# Designing a nanobody against a DUF5615 protein

The target is a DUF5615 domain-containing protein from the Patescibacteria group.

Target sequence: MKFIADENLGIRVPKYLKSLGFDIVAVKEIAQGRLDADILDIANKEQRILITLDKDFGELVFKQKLIHSGVILLRLKDESVENKEKVLLRELKSKKKFENKFTVISDPKKGRITSQ

Starting nanobody, numbered sequentially: QVQLVESGGGLVQAGGSLRLSCTASGRTGDIAMMAWFRQAPGKEREFLATVFWDPPDTYYMDSVKGRFTISRDKGKNTVYLQMDSLKPEDTAVYYCTALINGSGIKAYWGQGTQVTVSS

Modelled complex:
């Protein structure tokens, strides 16, 4: 699976994932902070799944018009680089398929309920 | 498949209030978010507000912030739009929409409900 990280994801998280062998590009490295339409064209040409933090549904609908390969929306209470890296690494290593889907990734709560 | 049905539209005088409802039915077990849009005659469809399903959170366009309130009832698979201090400029068809987590990338859309605000 190929990914493109929206400008809101910054450069540190995509660089970390890339160093681990994931096929991910950062908008800030490709488009130099240029037009949203240029970002979407890149994602479509390379069949890349968009990873974004964008809460604006109008923007999501606009991106859905131009993206055919999938969208991952991150909804995290802890928006630190460390937590973004941890959550994305876990999800991208899973057996989940993100192609041609809209997927919300949020903070997990299950790992905190441990009885001993 | 998911079906969305809006209700609560109608005619109201400027300064009045309306409450819109939209109920999702079908395979709705994984709603990610629901939202309200509107389309005035001769204009493009306009995003108004969204509510994320779980955990809940809301986001509003500045044009309606403070006047409109989006909320949801998770148990009823229903989203609401409380519209206060209505203006003639709010006259439009109001559409409910939903994104389903892990489904296809396209949003589901309702057929819309007319809101007419008279001066």
């Amino acid at each position: 699976m190929k990914f493109i990280a929206d400008e809101n994801l910054g450069i540190r998280v995509p660089k970390y994932l890339k160093s681990l062998g994931f096929d991910i590009v950062a908008v800030k490295e490709i488009a130099q902070g240029r037009l949203d339409a240029d970002i979407l064209d890149i994602a479509n040409k390379e069949q890349r799944i968009l990873i974004t933090l964008d809460k604006d549904f109008g923007e999501l609908v606009f991106k859905q018009k131009l993206i055919h390969s999938g969208v991952i929306l991150l909804r995290l209470k802890d928006e630190s680089v460390e937590n973004k890296e941890k959550v994305l690494l876990r999800e991208l290593k899973s057996k989940k398929k993100f192609e041609n889907k809209f997927t919300v990734i949020s903070d997990p709560k299950k790992g905190r309920i441990t009885s001993q | 498949q998911v079906q969305l049905v809006e209700s609560g539209g109608g005619l109201v005088q400027a300064g009045g209030s309306l409450r819109l409802s939209c109920t999702a039915s079908g395979r709705t077990g994984d709603i990610a978010m629901m939202a309200w849009f509107r389309q005035a005659p001769g204009k493009e469809r306009e995003f108004l507000a969204t509510v994320f399903w779980d955990p809940p959170d809301t986001y509003y366009m500045d044009s309606v912030k403070g006047r409109f309130t989006i909320s949801r009832d998770k148990g009823k698979n229903t989203v609401y739009l409380q519209m206060d201090s209505l203006k003639p400029e709010d006259t439009a068809v109001y559409y409910c929409t939903a994104l389903i987590n892990g489904s296809g990338i396209k949003a589901y859309w309702g057929q819309g409900t007319q809101v007419t605000v008279s001066s």

All structures and binding outcomes here are predictions from computer models of the complex, not measurements.

## CDR2 and its neighbours

What happens with A to I at position 35 and F to Y at position 52? Binder A35 rests on target F57, and F52 on target K55, L73 and R75. The pair is predicted to be tolerated, with no real gain, so the starting sequence remains the template. Y52 keeps the old contacts and adds a hydrogen bond to the target's K55 backbone. However, the binder shifts: I35 meets target G58, and several binder residues leave target F57, perhaps offsetting the new bond.

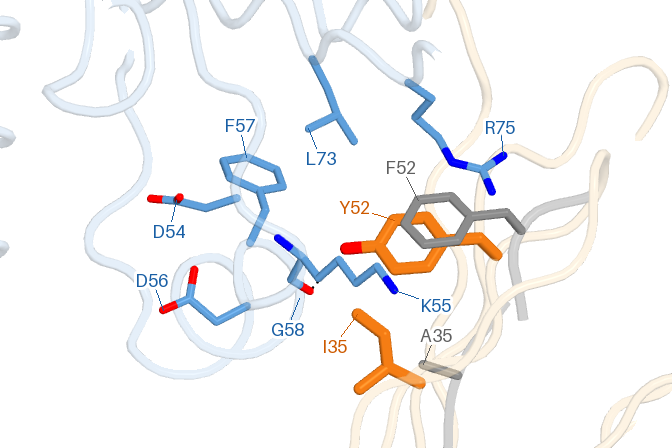
F52Y and A35I near target K55, F57, G58 and R75, with old side chains gray, new ones orange and target residues blue. In every panel, a dashed line is a polar contact in that particular model; the text counts only contacts that most of the models share.

How about F to E at position 52, L to T at 99 and G to A at 102? Besides F52's contacts, this involves binder L99, which lies against target F57 and F102, and G102, whose backbone pairs with that of target F102. Predicted affinity falls sharply. No reliable binding arrangement emerges, possibly because two greasy side chains have become polar.

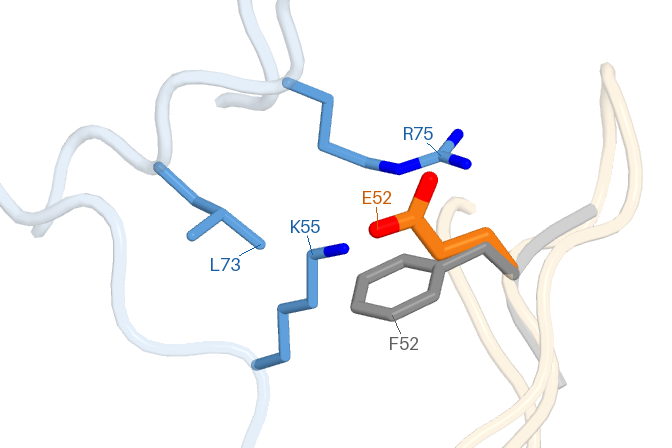
F52E, overlaid on the template's pose, with target K55, L73 and R75.

Suppose we try A to I at position 32, which touches target F102, and L to E at 99, beside target F57 and F102? This design is predicted to be severely damaging. The model cannot place it with confidence. Burying a charge against two aromatic rings is a likely cost, though I32 may contribute.

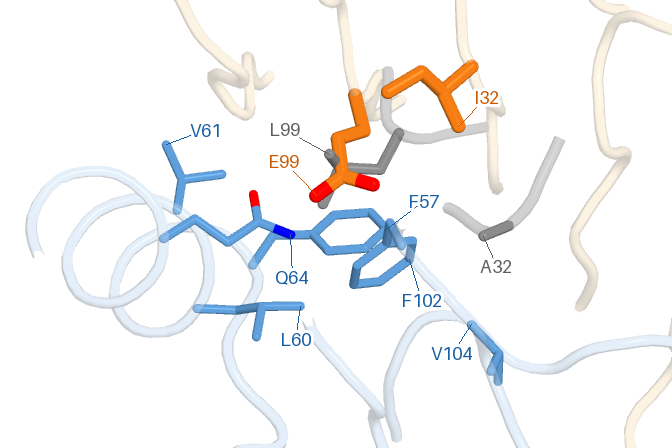
L99E and A32I with target F57, L60, Q64 and F102.

What of F to D at position 52, P to M at 55 and N to V at 101? Binder F52 and the P55 backbone both contact target R75, while N101 hydrogen-bonds to the target's V104 backbone. Predicted affinity drops steeply, and the pose is uncertain. Aspartate might seem suited to the target's basic K55 and R75, but it lacks a ring to cover their aliphatic stems, and valine cannot make a side-chain hydrogen bond.

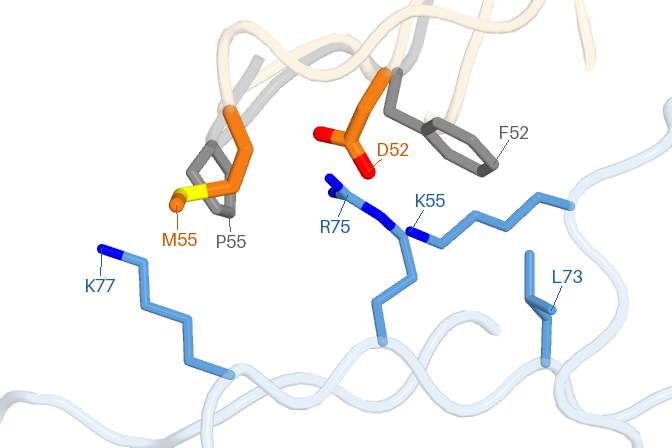
F52D and P55M, superimposed on the template's pose, near target K55, L73 and R75.

Now take F to W at position 52, L to V at 99 and N to P at 101, residues that touch target R75, F57 and V104 respectively. What follows? The combination is predicted to be very damaging, leaving no dependable pose. Tryptophan may be too large, valine too short, or proline disruptive to the backbone; these possibilities cannot be separated.

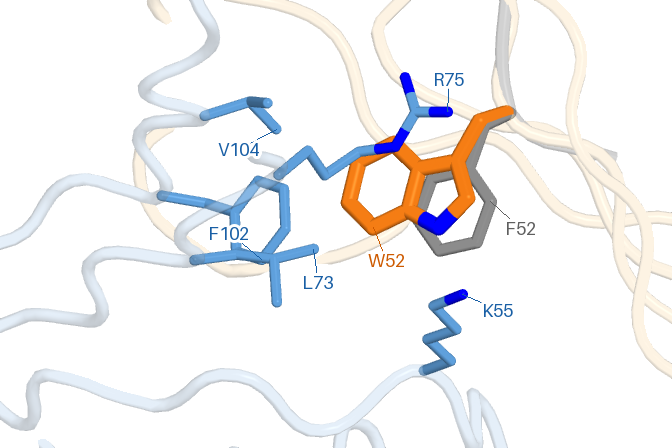
F52W, placed on the template's pose, with target K55, L73 and R75.

## CDR3 and the surrounding surface

What do I to L at position 100 and S to G at 103 do? Binder I100 only grazes target F102, while S103 shares a backbone hydrogen bond with it. Predicted affinity rises, and this design becomes the template. Both positions keep their contacts, so the interface does not explain the gain. Glycine may let the loop adopt a more comfortable shape.

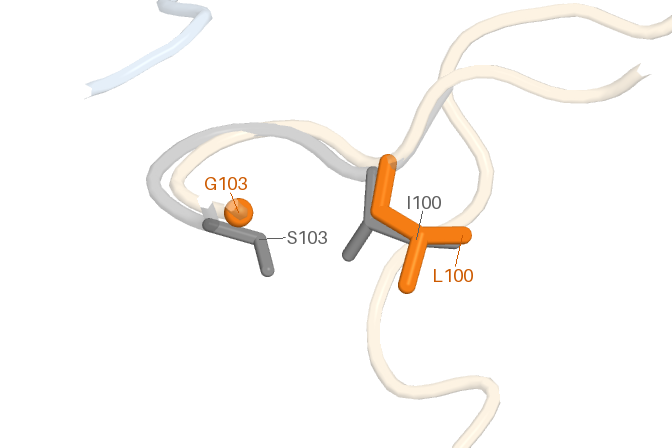
S103G and I100L, with no target residue near enough to be drawn.

Consider T to W at position 50, P to E at 55 and G to V at 104. Binder T50 sits on target F57, the P55 backbone bonds to target R75, and G104 brushes target N100 and F102. Which way does it go? Predicted affinity falls. W50 reaches target G58 and bonds to the target's K55 backbone, E55 finds no lasting partner, and V104 stays peripheral. The binder shifts, pulling its M33 and A35 off target F57, which suggests that tryptophan crowds this spot.

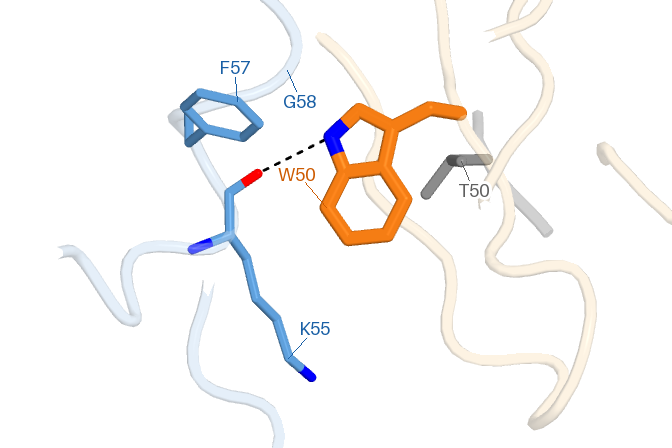
T50W beside target K55, F57 and G58.

What about G to Q at position 102, G to P at 104 and K to T at 106? Binder G102 pairs with the target's F102 backbone, G104 lies at the fringe, and K106 skims target Q64. These substitutions are predicted to be advantageous, and all three enter the template. Q102 retains the backbone pairing, lies against target T103, and adds hydrogen bonds to it and to the target's K97 backbone. P104 and T106 make little or no contact. Glutamine's new bonds are a plausible cause, although proline may also stiffen the loop.

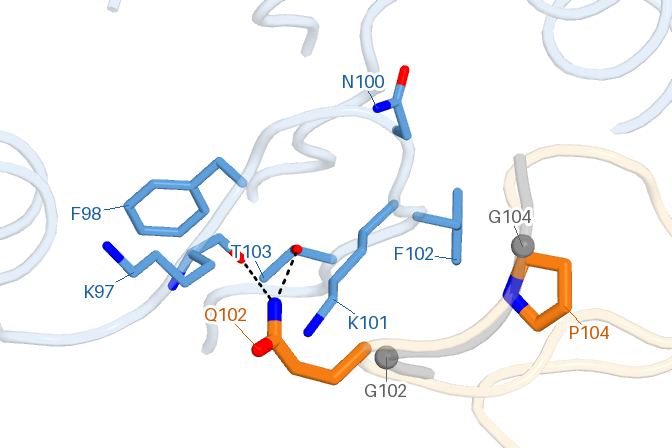
G102Q and G104P near target K97, F102 and T103.

Where do L to V at position 99, Q to G at 102 and G to Y at 103 lead? Binder L99 now touches target F57, Q64 and F102, and both Q102 and G103 pair with the target's F102 backbone. Predicted affinity falls a long way. V99 moves to target V61 and F62, G102 pairs with target N100 instead, and Y103 lies on target H68 and N100. Binder I105 also loses its bond to target Q64. The loop seems to have slipped out of register.

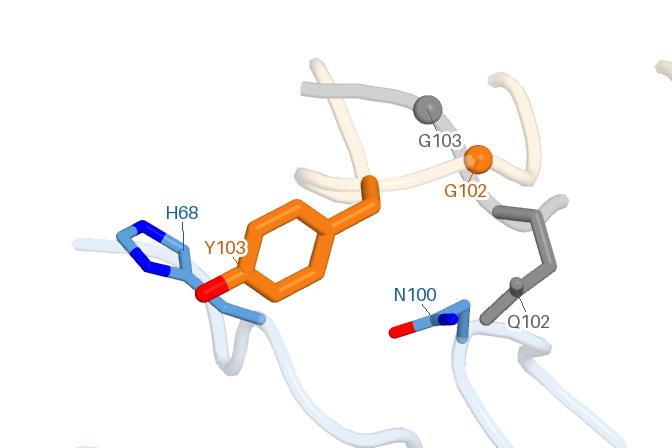
Q102G and G103Y near target H68 and N100, with the template laid onto the new pose.

How does F to P at position 52 fare alongside I to K at 105? Binder F52 covers target K55 and R75; I105 nestles among target H68, G70, N100 and K101, its backbone bonded to target Q64. The pair is predicted to be highly damaging, and no convincing complex forms. Proline removes the aromatic ring, and lysine may be repelled by target K101.

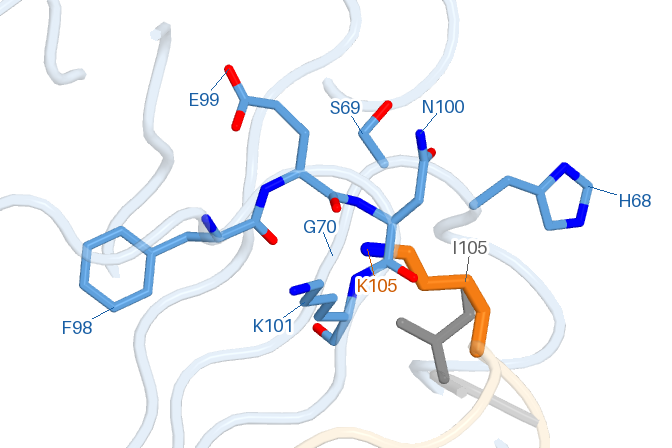
I105K, overlaid on the template's pose, among target H68, G70, N100 and K101.

What comes of A to Y at position 32, L to I at 99 and Q to D at 102? Binder A32 now scarcely reaches target F102 and V104, L99 contacts target F57, and Q102 bonds to target K97 and T103. Predicted affinity falls heavily. Y32 gains contacts with target L73, R75, F102 and V104, but I99 loses target F57, D102 keeps only its backbone pairing, and binder F52 leaves target R75. The new contacts apparently cannot repay these losses.

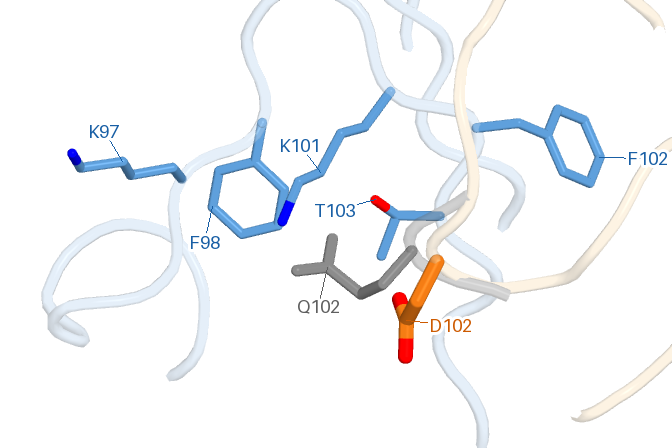
Q102D with target K97, F102 and T103.

And L to Q at position 100, which hardly meets target F102, with I to V at 105, beside target H68, G70, N100 and K101? Predicted affinity holds about level, and the template stays. Q100 remains marginal, while V105 trades target H68 for V71 and keeps the backbone bond to target Q64. A smaller nonpolar side chain seems to fit here too.

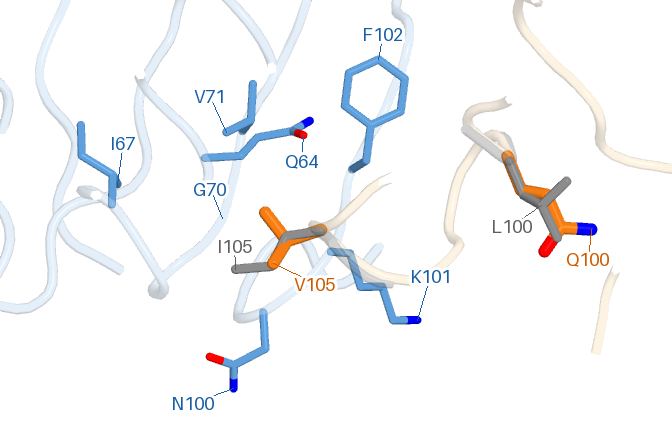
I105V and L100Q near target Q64, G70, V71 and F102.

## The aromatic patch and its rim

What happens with Y to H at position 59, which leans on target D56, and L to F at 99, against target F57, Q64 and F102? Both together are predicted to be tolerated, without displacing the template. H59 has no stable contact, and F99 keeps target Q64 and F102 but not F57. Since I99 also lost that contact, its loss alone probably does not decide an outcome.

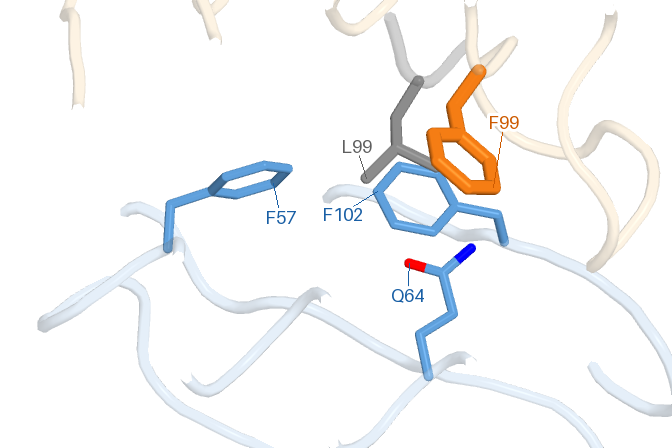
L99F with target F57, Q64 and F102.

Take F to W at position 52 and P to D at 55, both in contact with target R75, plus L to I at 100, on the edge of target F102. What is the result? Predicted affinity plunges, and the binder has no trustworthy placement. I100 was present in the starting design, so suspicion falls more on tryptophan's bulk or the loss of proline's rigidity.

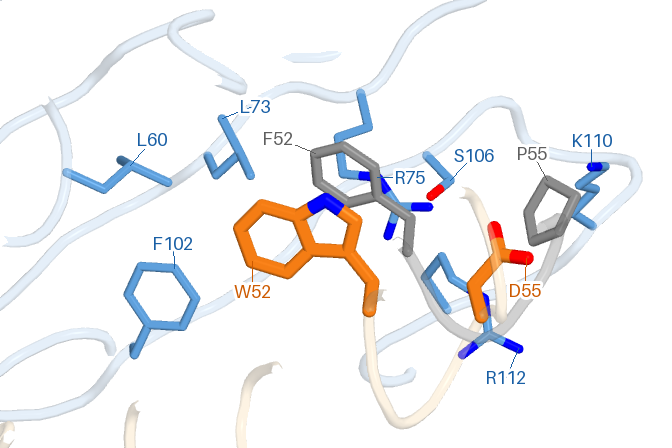
F52W and P55D near target L73, R75 and F102.

How about F to E at position 52, L to W at 99 and G to N at 103? The old residues contact target K55 and R75, target F57, Q64 and F102, and the target's F102 backbone, respectively. This design is predicted to be strongly damaging. With no settled pose, we can only infer that a lost ring, an oversized side chain or a less flexible loop is responsible.

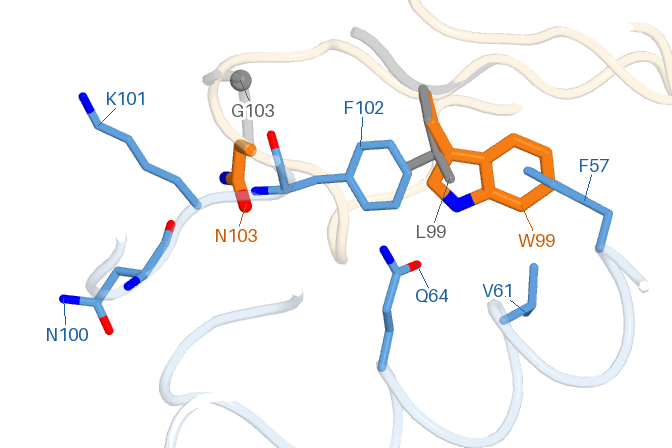
L99W and G103N, superimposed on the template's pose, near target F57, Q64 and F102.

What do L to F at position 100, barely reaching target F102, and N to R at 101, bonded to the target's V104 backbone, bring? Predicted affinity falls. F100 stays peripheral, and R101 bonds to target S106 and, through its backbone, to target V104. Binder Q102, however, loses its backbone pairing with target F102, so the long arginine may tug the loop out of alignment.

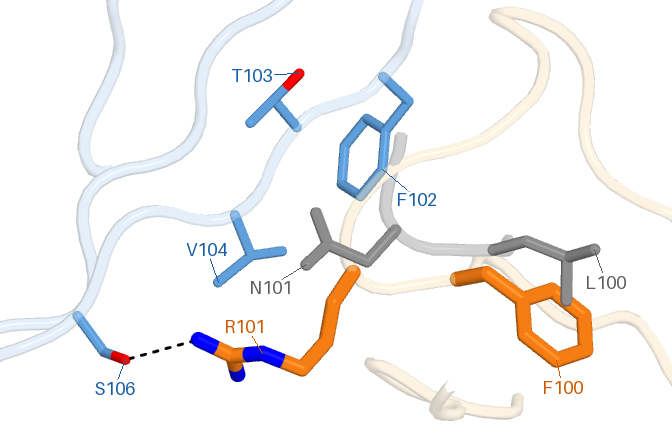
N101R and L100F near target F102, V104 and S106.

What if we make T to F at position 97 and L to Y at 99, both of which rest on target F57? The substitutions are predicted to be deeply damaging, and the model finds no secure pose. Since phenylalanine was tolerated at 99, crowding by F97 or burial of the tyrosine hydroxyl seems likelier than a problem with rings as such.

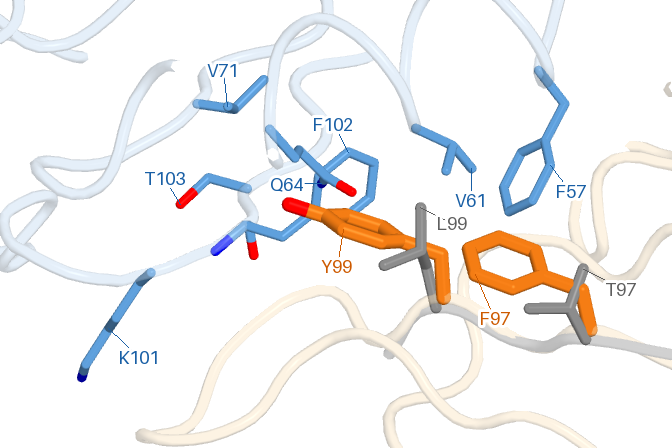
L99Y and T97F, placed on the template's pose, near target F57, V61 and F102.

## What the target wants

The best design carries I to L at position 100, G to Q at 102, S to G at 103, G to P at 104 and K to T at 106. Its predicted affinity is far above that of the start, with moderate confidence in the modelled interface.

Its sequence: QVQLVESGGGLVQAGGSLRLSCTASGRTGDIAMMAWFRQAPGKEREFLATVFWDPPDTYYMDSVKGRFTISRDKGKNTVYLQMDSLKPEDTAVYYCTALLNQGPITAYWGQGTQVTVSS

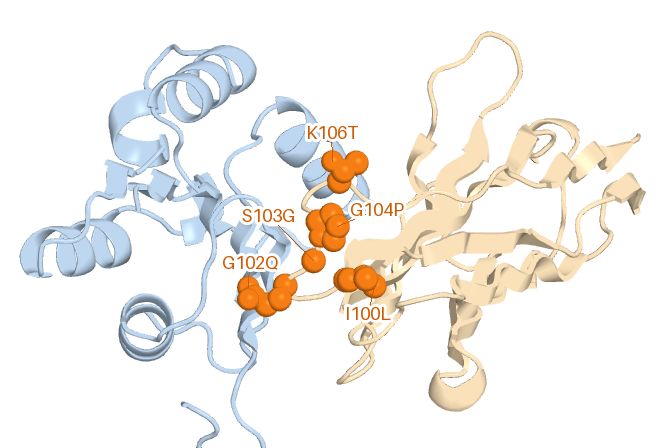
The final complex, with the target pale blue, the binder pale orange and side chains that differ from the start as orange spheres.

The predictions favor a snug, largely nonpolar cover for target F57, supplied by binder M33, A35, F37, F47, T50, T97 and L99. Positions 50 and 97 seem best kept small, and 99 suits leucine or phenylalanine. Against target K55 and R75, they favor phenylalanine or tyrosine at binder position 52, with proline retained at 55.

In CDR3, they favor backbone pairing with target F102, supported by binder N101, Q102 and G103, with P104 alongside and isoleucine or valine at 105. Binder position 100 makes little contact and appears more permissive.

The things to avoid are acidic residues, proline or tryptophan at binder position 52, polar or oversized residues at 99, lysine at 105, and changes that disturb the backbone pairing. Because every design combines substitutions, each of these preferences is an inference about its position.